An arginine on a loop of the target, a protein N-acetyltransferase of the RimJ/RimL family from Eubacteriales, marks the site addressed by this 67-residue minibinder. The site also includes an acidic loop, a hydrophobic patch and a helix bearing another arginine. All structures here are predictions, and every effect on binding is computed from them rather than measured.

Target sequence: MGKIDLIPVKENELELLHKMQVESFMPLYEKYHDDCSPAIETLERIKKRAAIPNRQYYFIMQDVDRVGAINLGHNDPEEKHISFISPLFILPQYQDQGMGYKAIQAAFELYQEVKEWILETILQEPRNCHLYEKCGFVRFGREVVVNDKMTLITYRLERNAPSKEG

Starting binder: SAKNVIFFPPLLIGGELLKIVLWEYDGKKYVYIRIVNAPRGFVEEVDDEEYEEILKIAREAYEKQKQ

Predicted starting complex, target first:
């Protein structure tokens, strides 16, 4: 497996990012019919999000190949030590090769001042849940039932939190 | 960098406990609203009327909770 790097997405690359996002999430959209799926998000919403400096889109690079993307950063300007991961996707042809794990590790290295990481995922997708648990995330907060097939859950990682167990 | 950041302790609005943050950047106004124990979503750009309406609602809820 080649080296994984995170490279900022440029404004003139947002159309490519959008196409990759649609491709990566369409199978989940077809499975769950989630009206809020990233597969049906518009390029216009992505452009607006990218223009705000609190979050940053990165391509996930394996050598020179763009294999996916990740968006990192804070929502509350008073809590810059709390970073969200949303979205995180790997193009279908590159999935199940450990690239999500390596991308998350690269995010931790890039954002060393972040004390808390938060993300949301589909409960009914056990490979994604396993990925986040392997990275050290634990379940947090309440579940959100979207429909009879799909439940969203939140994972949280604390880097400097007191130990909860001996 | 964000300017004129306004935040509140958790606010009870419409039967939900909400986190509300309002702020400005580069002449534009932004809000972040979430349910306290469902941390999700993104900051959204809003116009002046939406910003003032959300701020008014948040301030009224805050003052009511202080009683």
């Amino acid at each position: 497996m080649g080296k994984i790097d995170l490279i900022p997405v440029k404004e003139n690359e947002l159309e490519l990012l959008h196409k990759m996002q649609v491709e990566s999430f369409m199978p989940l959209y077809e499975k769950y019919h989630d009206d809020c799926s990233p597969a049906i998000e518009t390029l216009e919403r992505i452009k607006k999000r990218a223009a705000i400096p609190n979050r940053q889109y990165y391509f996930i690079m394996q050598d020179v190949d763009r294999v996916g993307a990740i968006n990192l950063g804070h929502n509350d300007p008073e809590e810059k030590h709390i970073s969200f991961i949303s979205p995180l996707f790997i193009l279908p042809q590159y999935q199940d090769q450990g690239m999500g794990y390596k991308a998350i590790q690269a995010a931790f290295e890039l954002y060393q001042e972040v004390k808390e990481w938060i993300l949301e995922t589909i409960l009914q997708e056990p490979r994604n849940c396993h990925l986040y648990e392997k990275c050290g995330f634990v379940r947090f907060g309440r579940e959100v039932v979207v429909n009879d097939k799909m439940t969203l859950i939140t994972y949280r990682l604390e880097r400097n939190a007191p130990s909860k167990e001996g | 960098s964000a300017k004129n950041v306004i935040f509140f302790p958790p606010l009870l609005i419409g039967g939900e406990l909400l986190k509300i943050v309002l702020w400005e950047y580069d002449g534009k106004k932004y809000v972040y609203i979430r349910i306290v124990n469902a941390p999700r979503g993104f900051v959204e750009e809003v116009d002046d009327e939406e910003y003032e309406e959300i701020l008014k609602i948040a301030r009224e809820a805050y003052e009511k909770q202080k009683q």

Each trial makes replacements in the parent, meaning the best binder design so far.

The first trial is Lys19Glu + Asn37Gly. Binder Lys19, on the third strand, forms a salt bridge with target Asp76, while loop residue Asn37 shares a backbone hydrogen bond with target Arg142. The variant is expected to be a much weaker binder. It cannot be placed reliably on the target; charge repulsion or a looser loop could be responsible.

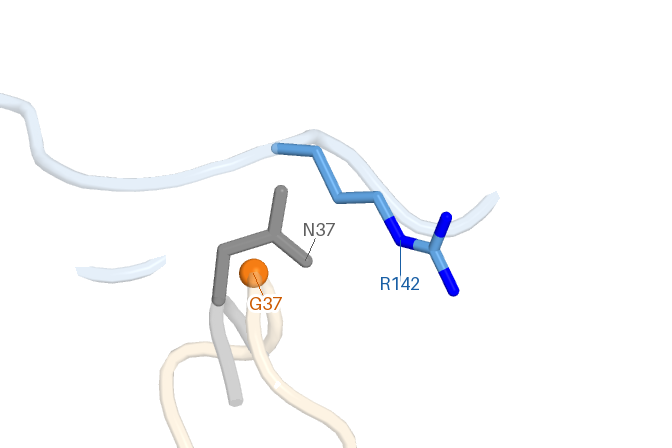
Asn37Gly overlaid on the parent's pose, with the old residue in gray, the new in orange and target Arg142 in blue. Each close-up shows one of several predicted models, with close polar atoms joined by dashes; the text counts only contacts that most of the models share.

Val21Asn + Phe42Trp alters a third-strand valine lying against target Asp76 and a fifth-strand phenylalanine touching target Arg49, Arg55 and Ser86. The pair is computed to be strongly unfavorable. No dependable binding mode emerges, perhaps because asparagine suits strands poorly or the indole is too large.

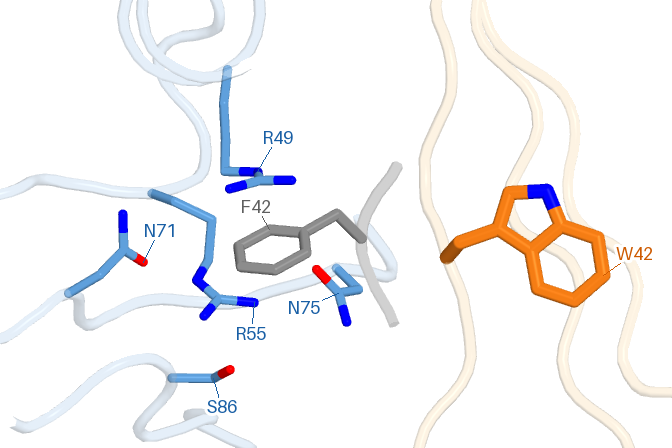
Phe42Trp overlaid on the parent's pose, near target Arg49, Arg55 and Ser86.

Asn37Glu alone changes the loop residue whose backbone bonds to target Arg142. Much weaker binding is expected. The predicted complex is uncertain, so no contacts explain why an acid beside an arginine fares so poorly.

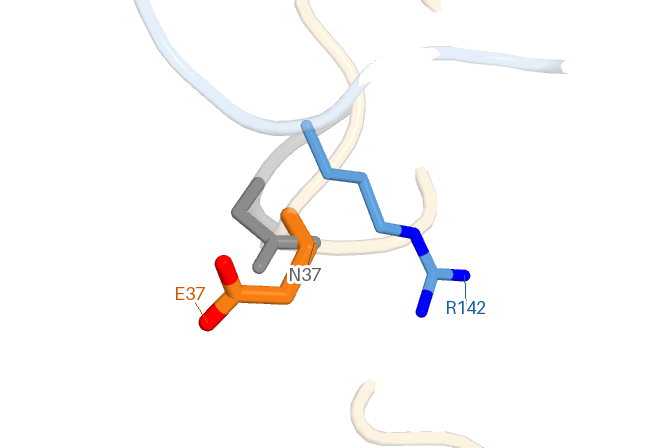
Asn37Glu superimposed on the parent's pose beside target Arg142.

Arg40Asn + Phe42Tyr acts on the fifth strand, where Arg40 pairs with target Glu120 and Phe42 meets target Arg49, Arg55 and Ser86. This is computed to be highly unfavorable. The binder finds no convincing position, and removing the salt bridge is a plausible but unisolated cause.

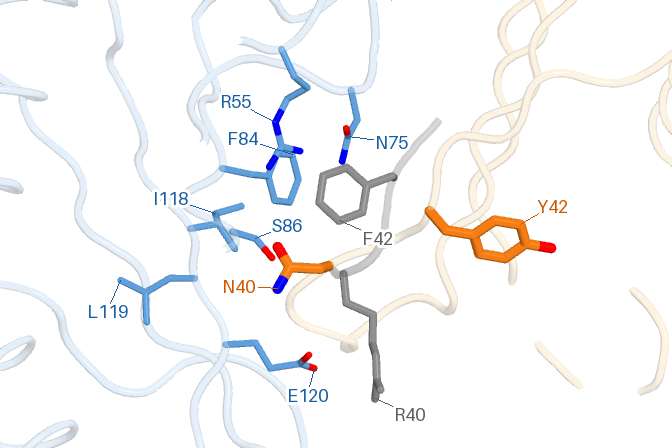
Arg40Asn + Phe42Tyr overlaid on the parent's pose, near target Arg55, Ser86 and Glu120.

In Asn37Pro + Val43Gln, the first residue holds the backbone link to target Arg142, and the second, on the fifth strand, rests against target Asn75. The result is expected to be a far weaker binder. Its placement is unreliable. Proline may distort the loop, or glutamine may fit the strand less well than valine.

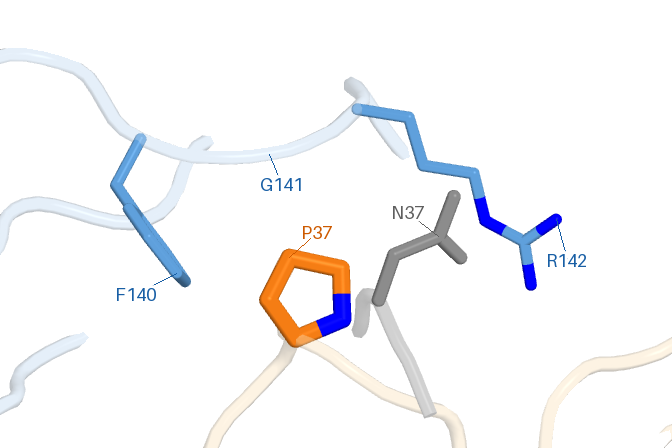
Asn37Pro with target Phe140, Gly141 and Arg142.

Glu16Asp + Lys19Gln changes two third-strand residues that form salt bridges with target Arg142 and Asp76, respectively. Together they are computed to be very unfavorable. The docking is again uncertain; shortening one side chain and neutralizing the other may undermine both pairings.

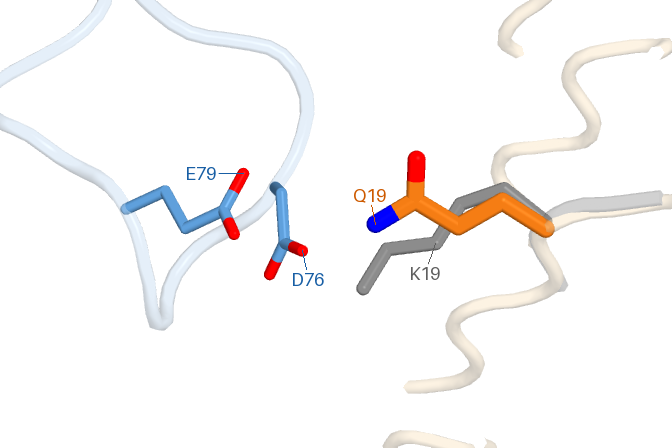
Lys19Gln superimposed on the parent's pose beside target Asp76 and Glu79.

Phe7Lys + Asn37Glu replaces a first-strand ring lying against target Glu78, along with the loop residue bonded to target Arg142. This design is expected to be a much stronger binder and becomes the parent. Lys7 forms salt bridges with target Asp76 and Glu78, while Glu37 keeps the backbone bond and adds a salt bridge to target Arg142. Other contacts shift: binder Tyr30 and Val43 reach target Pro53 and Ile52, while binder Pro39, Gly41 and Phe42 lose target Ile118, Asn75 and Arg49, respectively. Since Asn37Glu alone fares badly, Lys7 makes the difference in this background, probably by complementing the acidic loop. Whether it needs Glu37 is untested.

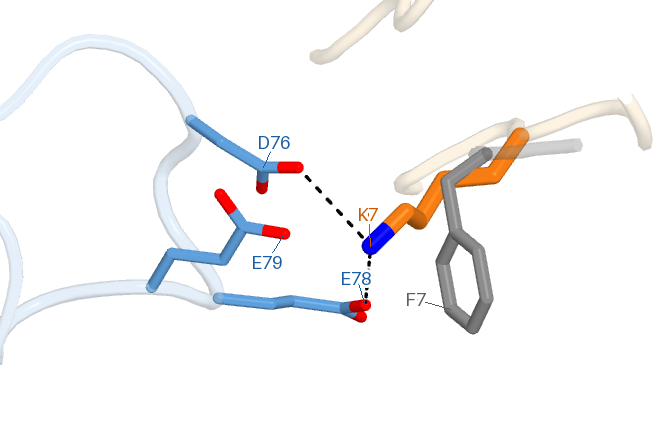
Phe7Lys with target Asp76, Glu78 and Glu79.

Glu44Asn replaces the fifth-strand acid paired with target Arg45. Predicted binding is essentially unchanged, and the parent stays. Asn44 only grazes that arginine, and binder Pro39 regains target Ile118. The salt bridge appears dispensable.

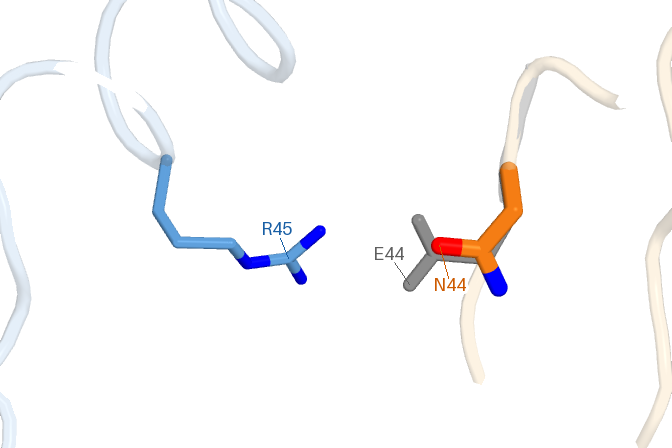
Glu44Asn beside target Arg45.

Glu44Trp changes the same partner of target Arg45, and is computed to be strongly unfavorable. Trp44 merely brushes target Ile52. Because asparagine is tolerated, the likely problem is a bulky hydrophobic ring with little to bury against, more than the missing charge.

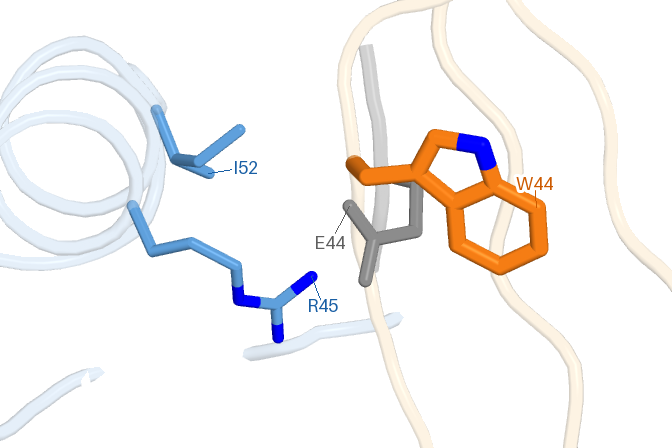
Glu44Trp with target Arg45 and Ile52.

Lys7Arg exchanges the base that bridges target Asp76 and Glu78. It is computed to be about neutral, so Lys7 remains. Arg7 keeps both salt bridges and leans on target Glu78, and binder Pro39 again reaches target Ile118. Positive charge seems to matter more here than the group carrying it.

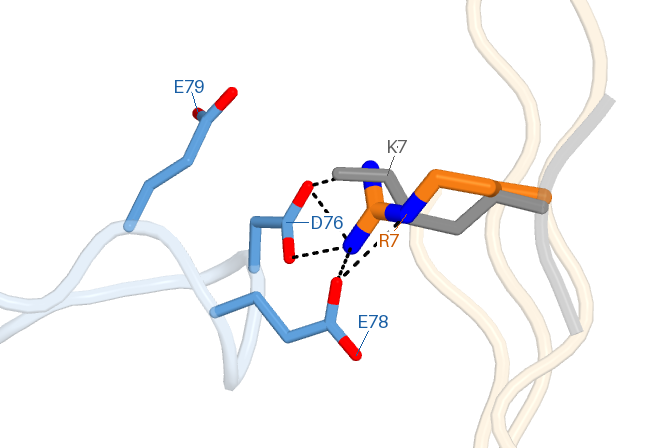
Lys7Arg with target Asp76, Glu78 and Glu79.

Ala2Pro + Pro39Tyr involves a loop alanine touching target Pro77 and a fifth-strand proline against target Phe140 and Thr154. A stronger binder is expected, and both replacements are carried forward. Pro2 keeps the alanine's contact, Tyr39 spreads across target Phe84, Ile118 and Phe140, and binder Lys19 settles against target Asp76. Better coverage of the hydrophobic patch may help, though this trial cannot divide the credit.

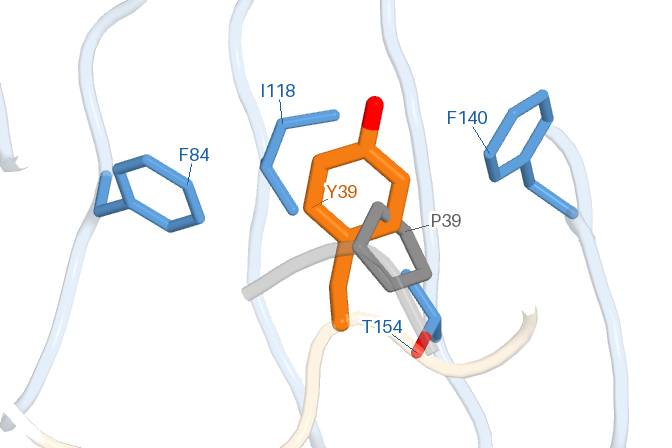
Pro39Tyr with target Phe84, Ile118, Phe140 and Thr154.

Tyr39Pro returns the residue lying on target Phe84, Ile118 and Phe140 to proline, leaving binder Pro2 in place. The reversal is computed to be unfavorable. Pro39 reaches only target Phe140 and Thr154, and binder Ala38 and Arg40 lose target Arg142 and Val144. This isolates a contribution from Tyr39, whose ring probably also helps seat its neighbors.

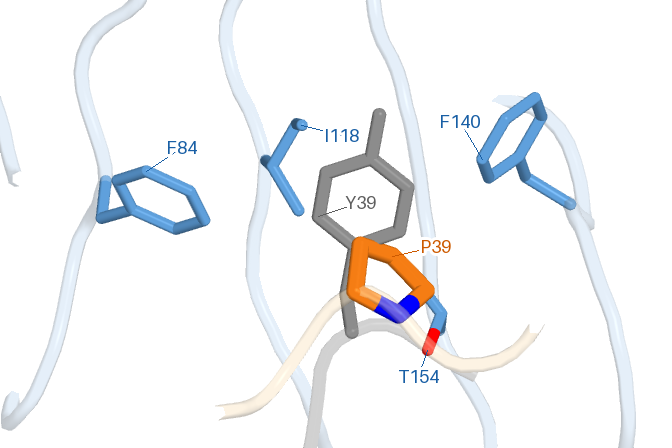
Tyr39Pro with target Phe84, Ile118, Phe140 and Thr154.

Glu16Trp + Glu37Trp replaces both acids that pair with target Arg142. The variant is expected to be a weaker binder. Trp16 has no consistent partner, and Trp37 lies against the arginine without the salt bridge or backbone bond. Binder Lys19, Ala38 and Arg40 also lose packing. Aromatic contact seems a poor substitute for this polar network.

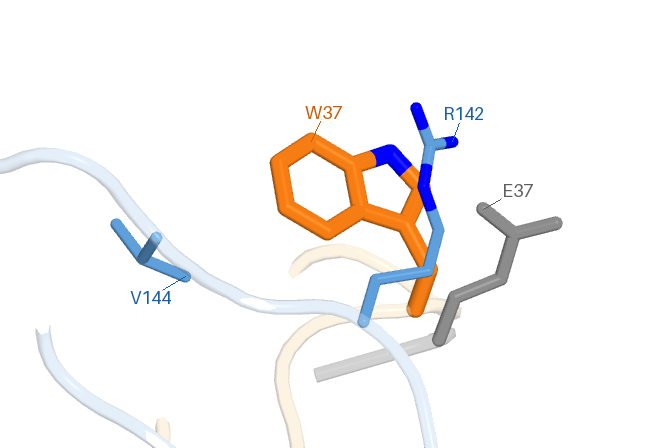
Glu37Trp with target Arg142 and Val144.

Tyr25Gln changes a third-strand residue resting on target Pro53. It is computed to be favorable and joins the parent. Gln25 touches the same proline, while binder Val5 and Lys19 lose packing against target Pro77 and Asp76. These contacts do not explain the gain.

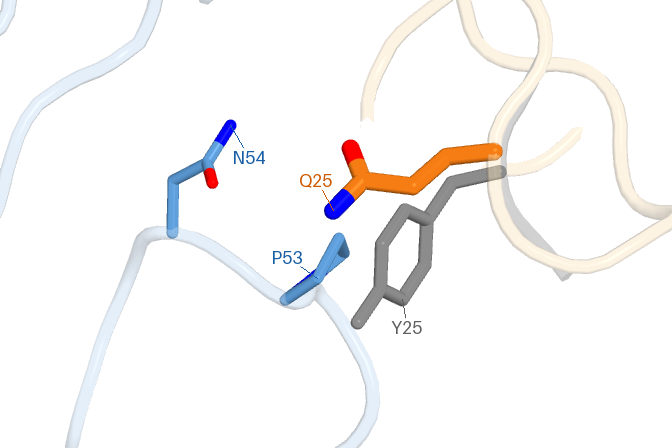
Tyr25Gln with target Pro53 and Asn54.

Tyr32Phe removes the hydroxyl from a fourth-strand ring that meets target Asn75 and Asp76. Weaker binding is expected. Phe32 keeps both contacts, leaving the cause unclear, although a hydroxyl may better suit these polar surroundings.

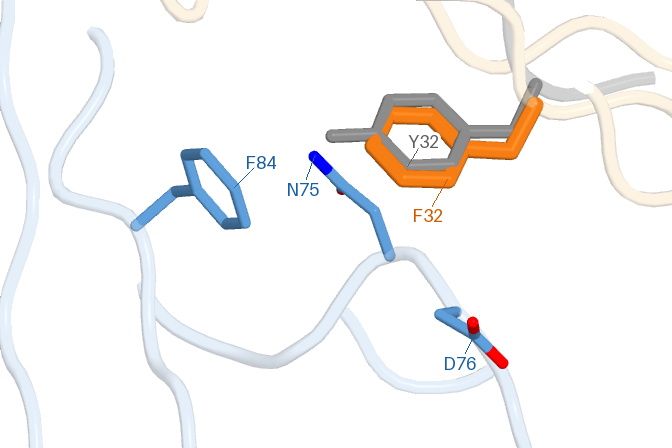
Tyr32Phe with target Asn75, Asp76 and Phe84.

Gln25Gly + Glu44Phe alters the binder's partners for target Pro53 and Arg45. The combination is computed to be highly unfavorable. Neither new residue holds a contact, though binder Val21 gains one with target Asp76. Glycine may destabilize the strand, and Phe44 recalls the earlier tryptophan, but their effects are not separated.

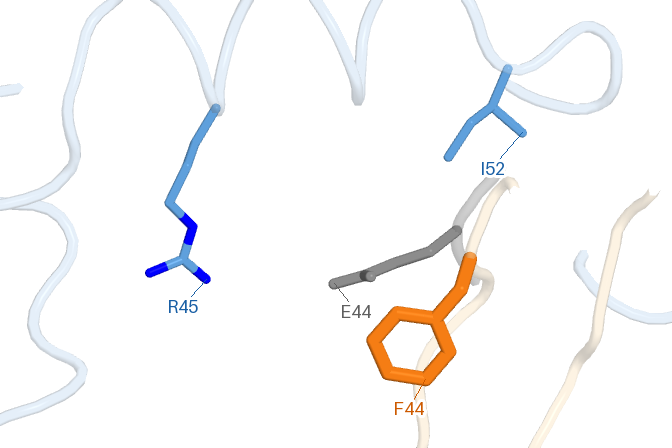
Glu44Phe with target Arg45 and Ile52.

Val5Met + Lys19Glu changes a loop valine touching target Glu78 and the lysine now bridging target Asp76 and Glu79. This is expected to be a weaker binder. Met5 reaches target Pro77 as well as Glu78, while Glu19 sits close to the lysine's former acidic partners. Binder Tyr39 loses target Phe84 and Thr154, and binder Arg40 loses target Val144. Repulsion probably outweighs any benefit from methionine.

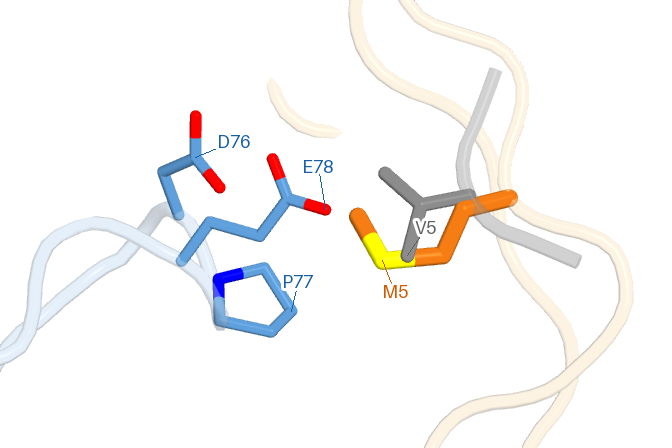
Val5Met with target Asp76, Pro77 and Glu78.

The best design overall carries Ala2Pro + Phe7Lys + Tyr25Gln + Asn37Glu + Pro39Tyr. Its interface is confidently predicted, and it is expected to be a much stronger binder than the start.

Final binder: SPKNVIKFPPLLIGGELLKIVLWEQDGKKYVYIRIVEAYRGFVEEVDDEEYEEILKIAREAYEKQKQ

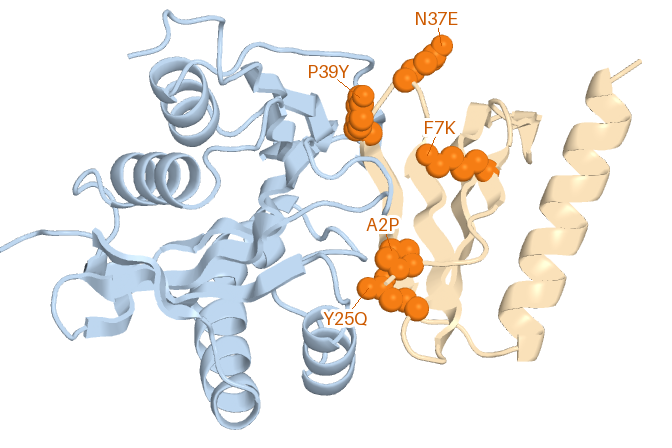
The final complex, with the target pale blue, the binder pale orange and side chains that differ from the start as orange spheres.

The predictions favor a binder that matches the target's charged loops and covers its hydrophobic patch. Lysine or arginine at binder position 7, with lysine at 19, complements target Asp76, Glu78 and Glu79. Glutamates at binder positions 16 and 37 engage target Arg142, although Glu37 is supported only with a base at position 7. Binder Tyr39 covers target Phe84, Ile118 and Phe140, while its neighbor Arg40 pairs with target Glu120. Elsewhere on the binder, glutamine is preferred to tyrosine at 25, tyrosine to phenylalanine at 32, and either glutamate or asparagine serves at 44. The predictions argue against proline at 39 and a large aromatic at 44 and, from paired replacements only, against an acid at 19 or tryptophans at 16 and 37.